Fitting a nanobody to a CGNR zinc finger protein

How do you grip a surface where charged side chains lie among hydrophobic ones? Covering carbon is usually favorable, but stripping water from a charge has a price. That is the problem posed by the helices and loops of our target, a zinc finger CGNR domain-containing protein from Alphaproteobacteria. Every structure and binding effect here is a computed prediction, not a measurement.

The target: MLPVTASVPDPEEVRDGFRFRGGHAALDLTATLTGRLKETQRDLLAQPEDVLRWLRAAGFDCAATAPDDRLLAAARQLREAVYTLAMRRLAEQTLPASARTILNNTAGLPAAAPEIAADGRMRLRGDAASLLTLVAREAVSLLGGEMADRIRQCEGDGCAILFLDTSRSGDRRWCSMTACGNRHKVAAFRQRREKP

The starting nanobody: QVQLVESGGGLVQAGGSLRLSCAASGSISSDDIMGWYRQAPGKQRELVATIFPYGLELYADSVKGRFTISRDNAKNTVYLQMNSLKPEDTAVYYCRHAPFPYRGTPDYWGQGTQVTVSS

Co-folded model of the target and the binder:
């Protein structure tokens, strides 16, 4: 009998220290910069190797290549362009040309092609640059397609995570019930108990 | 090294407007993160508005629709236009700079400028 069970993070939402709460690889890339609405930001893509780590955590079969500062800069630039464009779509504002240019140029580079593996499952295999190109192309499809109206910013206090709301009602409020939704509900319950 | 000098604070009646300026010197990129934070007496410093790369503006909920952040890259200056001011906007306002891309380098902060909104 286990009298106390320690809370364990959902491994599907956090992999190798990266948050995968967006429901789309392009949005998950934007979650690698934390604290956007806080005093201090932390960039989880701190070194070139972190780009390879993120790609593998995101489910890509990333070739073992020596990453460099150009790869790191490209990943960060793509990330911020996607975040800017997603936020402007959410706010129904003009999409800045500078961000569109970064995204479109990246999406125009050679991309990894999907493969059928021996087990019959799809595999996305390639070097890091070609996999980032694939993420950029998926971002173009998301932002320019019908699902763009389903991009949401998490309503958790201080949370800036973007997610794709695929719920039938289209009114999902949090990037993760475990990370943000339950914390909100627990805080609201405690406030009601503290009032007479 | 980056140095930030805020100006434009002062005393204003509720409903009024002020424009804060933050002049930056040193090695500044047009894509660096620039922002405004504020601290009222006895409270923690909080986000007011930030410009992220490619001109994305993020605002605290308490100031949305009333405050506008903008950037003049030719002058290395960031502005905060504050309209419809309320007494709860009373605080010291700080300019912040963070390099982009950044690698754990400390952020740079200005000395602050006082904004006081009277009833």
């Amino acid at each position: 009998m286990l009298p106390v069970t320690a809370s364990v993070p959902d491994p599907e939402e956090v992999r190798d220290g990266f948050r995968f709460r967006g429901g789309h690889a392009a949005l998950d890339l934007t979650a690698t910069l934390t604290g956007r609405l806080k005093e201090t930001q932390r960039d989880l893509l701190a070194q070139p190797e972190d780009v390879l780590r993120w790609l593998r955590a995101a489910g890509f079969d990333c070739a073992a290549t020596a990453p460099d500062d150009r790869l790191l800069a490209a990943a960060r630039q793509l990330r911020e362009a996607v975040y800017t464009l997603a936020m402007r779509r959410l706010a129904e504002q003009t999409l800045p040309a500078s961000a569109r240019t970064i995204l479109n140029n990246t999406a125009g580079l050679p991309a990894a092609a999907p493969e059928i593996a021996a087990d019959g499952r799809m595999r996305l295999r390639g070097d890091a640059a070609s996999l980032l190109t694939l993420v950029a192309r998926e971002a173009v499809s998301l932002l320019g397609g019908e699902m763009a109206d389903r991009i949401r910013q998490c309503e958790g206090d201080g949370c800036a995570i973007l997610f794709l709301d695929t719920s039938r009602s289209g009114d999902r409020r949090w990037c993760s019930m475990t990370a943000c939704g339950n914390r909100h509900k627990v805080a609201a319950f405690r406030q009601r108990r503290e009032k007479p | 090294q980056v140095q930030l000098v805020e100006s434009g604070g002062g005393l204003v009646q509720a409903g009024g407007s002020l424009r804060l300026s933050c002049a930056a010197s040193g090695s500044i990129s047009s894509d660096d993160i620039m922002g405004w934070y504020r601290q009222a007496p006895g409270k923690q410093r909080e986000l007011v508005a930030t410009i992220f790369p490619y001109g994305l503006e993020l605002y605290a909920d308490s100031v949305k629709g009333r405050f506008t952040i903008s950037r003049d890259n030719a002058k290395n200056t960031v502005y905060l236009q504050m309209n419809s001011l309320k007494p709860e906007d009373t605080a010291v306002y700080y300019c912040r700079h963070a390099p982009f891309p950044y690698r754990g380098t400390p952020d740079y902060w200005g000395q602050g400028t006082q904004v006081t909104v009277s009833s």

Numbering runs sequentially along each chain, with no antibody scheme. Each step alters the best binder so far, which I call the baseline.

We begin with L56K, predicted to be a strongly affinity-reducing change. Leu56, in the binder's CDR2 loop, rests against the target's Tyr83, Thr84 and Met87. The lysine variant has no reliable pose, plausibly because a charge suits this largely hydrophobic patch poorly.

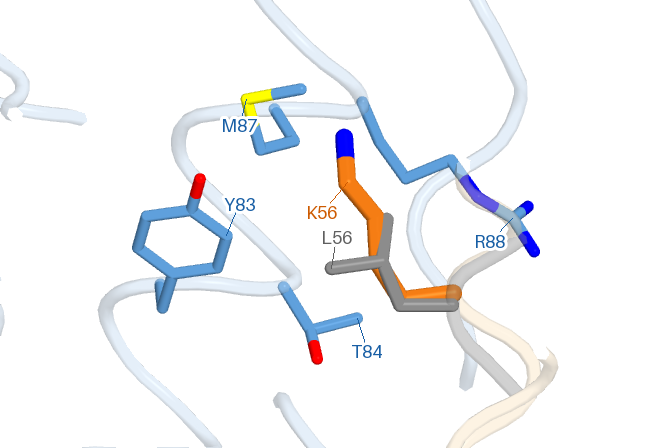
L56K overlaid on the earlier pose, with the old side chain gray, the new one orange, and target Tyr83, Thr84, Met87 and Arg88 blue. Dashes in these pictures mark polar contacts in a single prediction; the text goes by what most predictions agree on, which may be fewer bonds.

Checked in silico, P53H with R103I looks like a major downgrade. In CDR2, Pro53 touches target Glu80 and hydrogen-bonds through its backbone to Thr84. In CDR3, Arg103 forms a salt bridge with target Asp69 and leans on Leu72. The variant cannot be placed with confidence, and either replacement could be responsible.

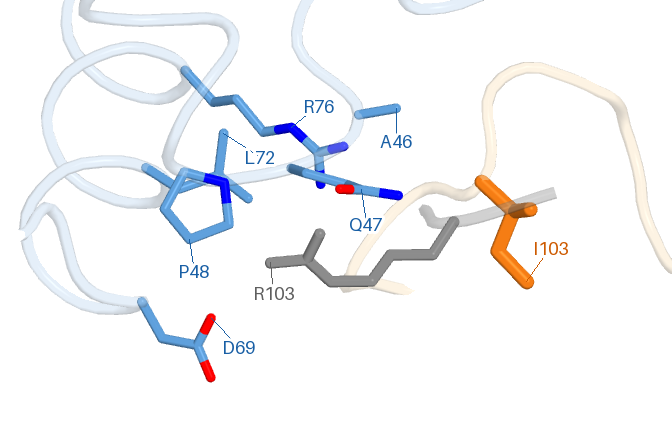
R103I overlaid on the earlier pose, near target Asp69, Leu72 and Arg76.

With F52L and Y54F together in CDR2, predicted affinity falls sharply. Binder Phe52 lies against target Arg36, while binder Tyr54 nestles among the target's Glu80, Ala81, Thr84, Ser98, Ala99 and Ile102. No dependable pose emerges, and the starting design remains our baseline.

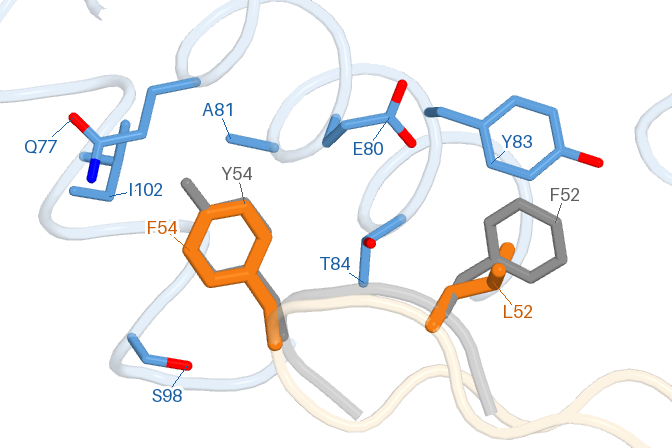
Y54F and F52L, with target Glu80, Ala81, Thr84 and Ile102.

Y54F alone is expected to leave the binder holding on more tightly, and it enters the baseline. Phenylalanine keeps the same target neighbors, so perhaps the tyrosine hydroxyl is costly to bury there. This also casts suspicion on F52L in the previous step.

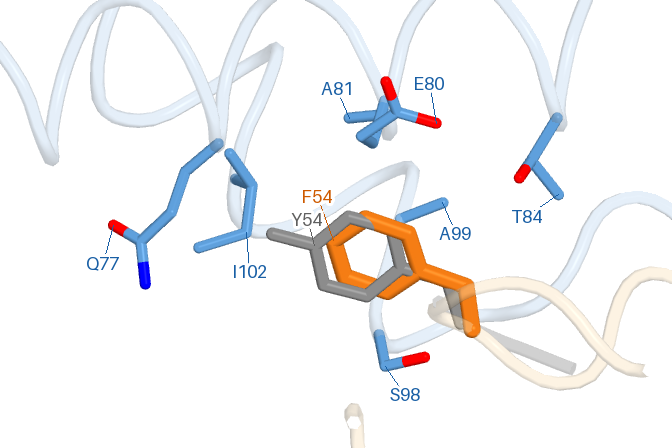
Y54F among target Glu80, Ala81, Thr84, Ser98, Ala99 and Ile102.

G55D with Y102P is computed to be a strongly affinity-enhancing change, and both carry forward. Binder position 55 only grazes target Arg88, before and after. In CDR3, Tyr102 hardly reaches target Arg76, whereas proline settles against the target's Leu33, Gln41 and Asp43. Binder Pro53 loses its hydrogen bond. The new packing is a tempting explanation, but we cannot divide the credit.

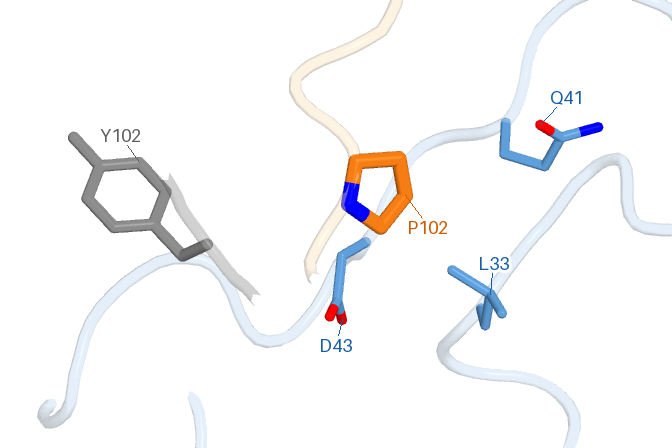
Y102P, the old binder overlaid on the new pose, with target Leu33, Gln41 and Asp43.

Modelled on its own, F52L looks like a severe downgrade. In this baseline, binder Phe52 spans the target's Leu33, Arg36 and Gln41, and leucine yields no trustworthy pose. Hydrophobicity alone seems insufficient; the broad, flat ring may be what fits.

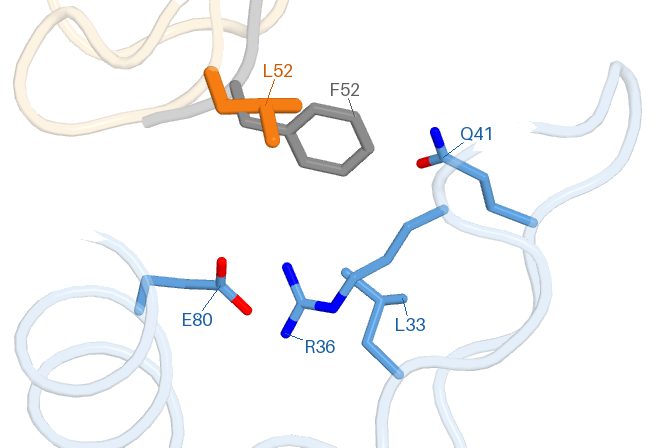
F52L beside target Leu33, Arg36, Gln41 and Glu80.

With L58V in CDR2, computed affinity drops steeply. Leucine contacts target Arg36 and Leu37, but valine merely brushes Leu37, and binder Phe52 loses target Leu33. The shorter side chain apparently lacks the reach for this target loop.

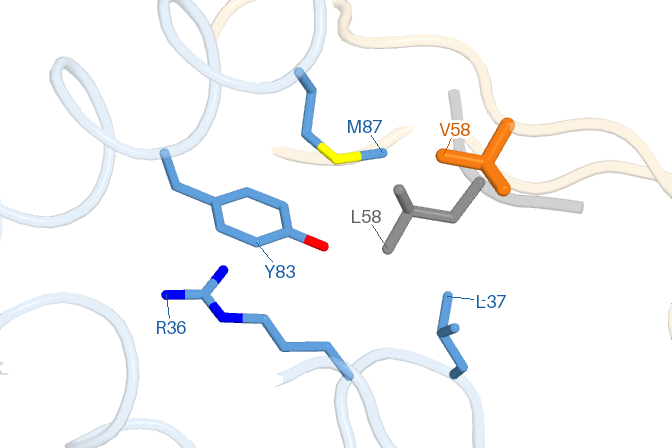
L58V near target Arg36, Leu37, Tyr83 and Met87.

F52D is predicted to leave the binder far more loosely attached. Aspartate gives up the ring's contacts and only skims target Thr84. Binder Tyr37 also loses its hydrogen bond to the backbone of target Lys38, and binder Leu58 leaves target Arg36. A negative charge seems no substitute for packing, even with that arginine in the neighborhood.

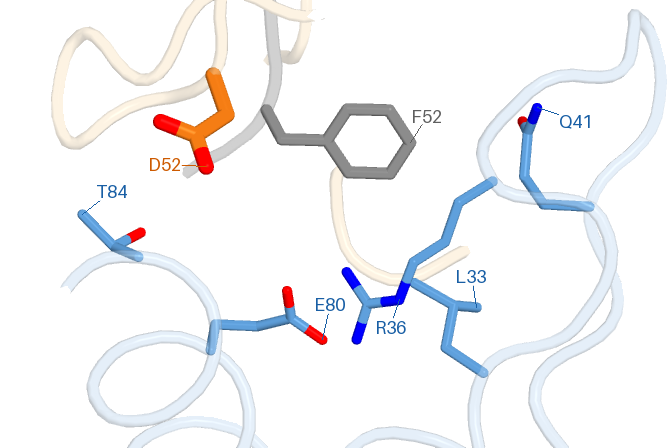
F52D with target Leu33, Arg36, Gln41 and Thr84.

R96N, in CDR3, is an affinity-reducing change in the model. Arginine hydrogen-bonds to target Gln41, while asparagine makes no lasting contact. It can donate hydrogen bonds too, but is presumably too short.

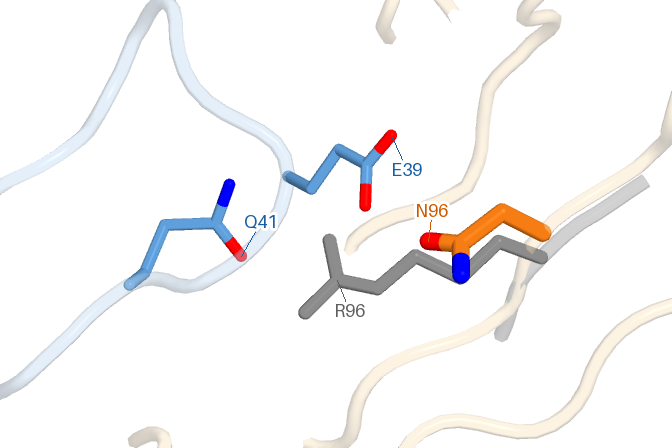
R96N near target Glu39 and Gln41.

In silico, F52Q with P106A looks like a large downgrade. Glutamine only brushes target Arg36 and Gln41, and CDR3 position 106 has no stable contact either way. Binder Pro53 regains its hydrogen bond and Pro102 meets target Arg76, but binder Leu58 loses target Arg36 and binder Arg96 its hydrogen bond. This fits a need for the ring, though P106A may contribute.

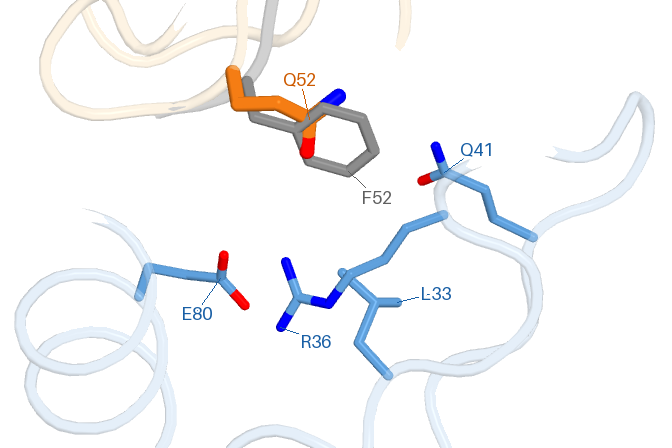
F52Q beside target Leu33, Arg36, Gln41 and Glu80.

With M34L in CDR1 and T105D in CDR3, predicted affinity stays about where it is. Neither position steadily engages the target, before or after, which may explain the indifference. The baseline stands.

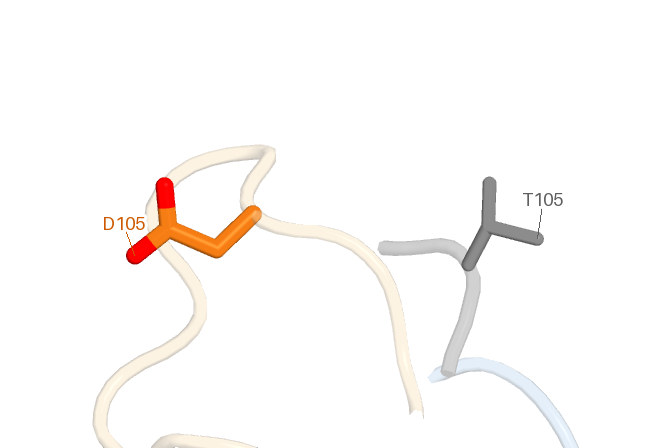
T105D, the old binder overlaid on the new pose, with no target residue close enough to draw.

F54I with Y59W, both in CDR2, is expected to loosen binding greatly. Binder Phe54 occupies the helical patch around target Ala81 and Ile102, while binder Tyr59 scarcely meets target Leu37. The variant has no convincing pose. Branched isoleucine may fit the ring's space poorly, or tryptophan may be too bulky.

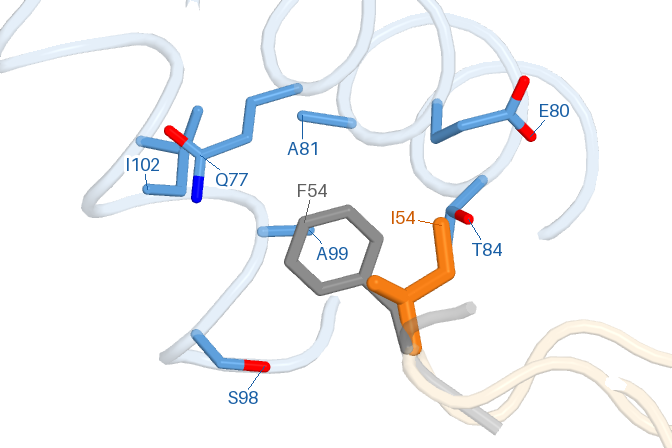
F54I overlaid on the earlier pose, with target Glu80, Ala81, Thr84 and Ile102.

D55E is predicted to be roughly affinity-neutral, so the binder keeps Asp55. Both acids make only glancing contact with target Arg88, and the extra methylene appears to buy nothing.

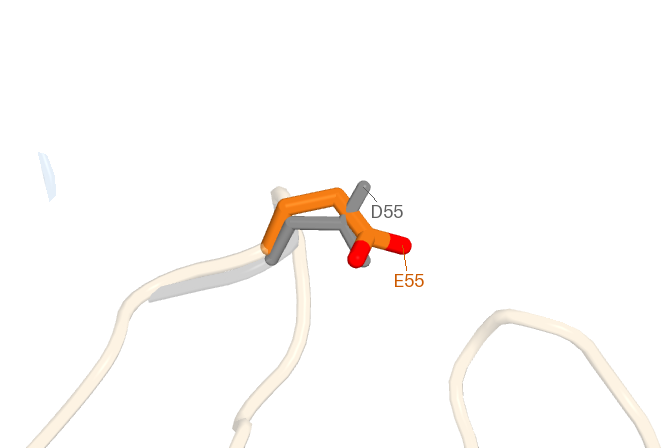
D55E, with no target residue close enough to draw.

Checked computationally, F100I in CDR3 looks like a downgrade. Phenylalanine lies against target Glu80; isoleucine just grazes target Arg76. The binder's Phe52, Leu58 and Pro102 also lose the target's Gln41, Arg36 and Asp43, respectively, suggesting that this ring helps seat both binder loops.

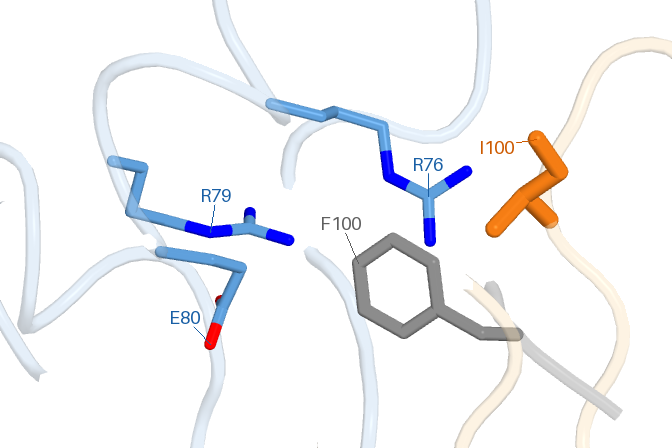
F100I near target Arg76, Arg79 and Glu80.

With P102N and G104A in CDR3, modelled affinity rises, and both join the baseline. Asn102 trades proline's packing for a backbone hydrogen bond to target Arg76. Ala104 lightly touches target Ala46 and Arg76, where glycine has no steady partner. The backbone of binder Pro99 now bonds to that arginine too, and target Gln41 gains a hydrogen bond from binder Tyr37 and packing from binder Arg96.

In exchange, the binder's Tyr37, Arg45 and Leu58 lose, respectively, the bond to target Lys38, a salt bridge with target Glu39 and contact with target Arg36. The gains apparently outweigh the losses, though neither replacement is isolated.

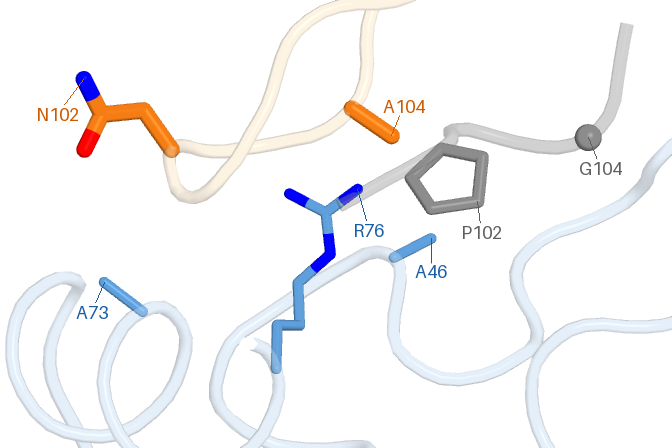
P102N and G104A, the old binder overlaid on the new pose, with target Ala46, Ala73 and Arg76.

F100Q is expected to leave the binder gripping much less tightly. Binder Phe100 now covers the target's Arg76, Gln77 and Glu80, and glutamine holds none of them. The binder's framework picks up contacts with target Glu39, but its Phe52 and Arg96 stop packing against target Gln41, and its Pro99 loses the bond to target Arg76. Again the ring seems to support contacts beyond its own.

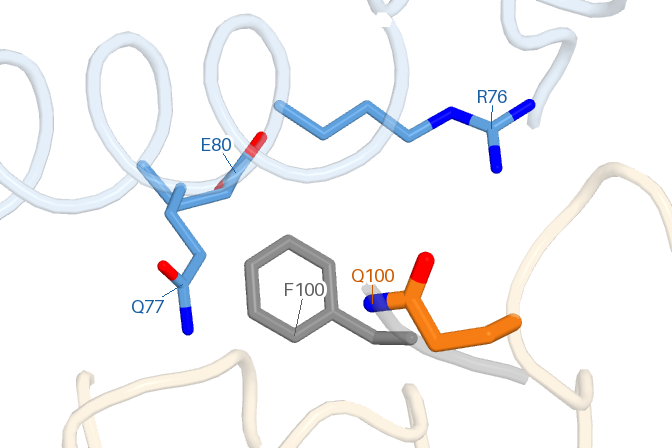
F100Q beside target Arg76, Gln77 and Glu80.

F100Q with N102P is computed to be an affinity-reducing change, and the baseline stands. Here glutamine does rest on target Arg76, while proline exchanges the backbone bond for packing against target Asp69 and Leu72. Binder Arg45 regains its salt bridge, but the binder's Pro99, Pro101 and Arg103 lose the target's Arg76, Gln77 and Leu72, respectively. The setback is milder than with F100Q alone, perhaps because proline lets the loop settle differently.

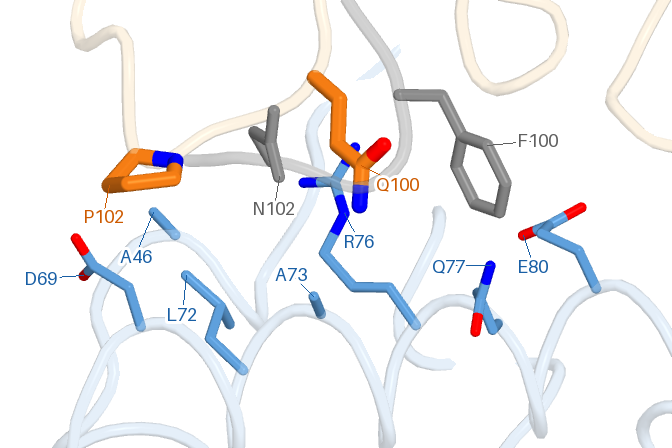
F100Q and N102P, with target Asp69, Leu72, Arg76, Gln77 and Glu80.

The best design overall carries Y54F, G55D, Y102N and G104A relative to the start, and is predicted to bind far better.

Its sequence: QVQLVESGGGLVQAGGSLRLSCAASGSISSDDIMGWYRQAPGKQRELVATIFPFDLELYADSVKGRFTISRDNAKNTVYLQMNSLKPEDTAVYYCRHAPFPNRATPDYWGQGTQVTVSS

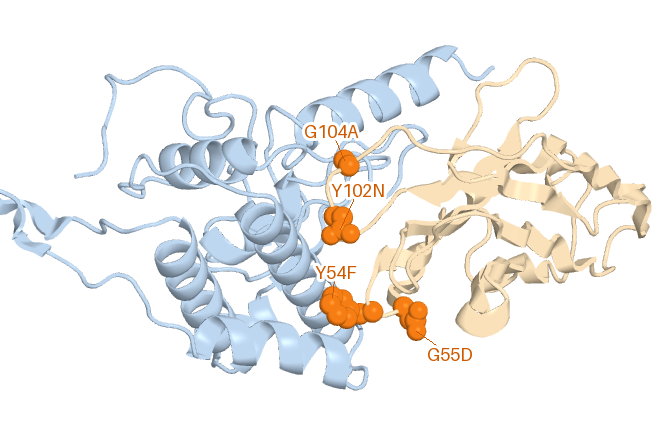
The final complex, target pale blue and binder pale orange, with side chains that differ from the start as orange spheres.

So what does this target want? The predictions favor phenylalanine at binder positions 52, 54 and 100: the first against target Leu33, Arg36 and Gln41, the second around target Ala81 and Ile102, and the third along target Arg76, Gln77 and Glu80. They favor leucine at binder positions 56 and 58, for the patches at target Met87 and Leu37, and a long hydrogen-bond donor, Arg96, for target Gln41. The preferred CDR3 offers its backbone to target Arg76 and keeps Arg103 paired with target Asp69.

The binder seems to tolerate either acid at 55, and the replacements tried at 34 and 105. What the predictions advise against is a positive charge at 56, shorter side chains at 58 or 96, and giving up the rings, most clearly at 52 and 100, where polar and aliphatic substitutes both fall short.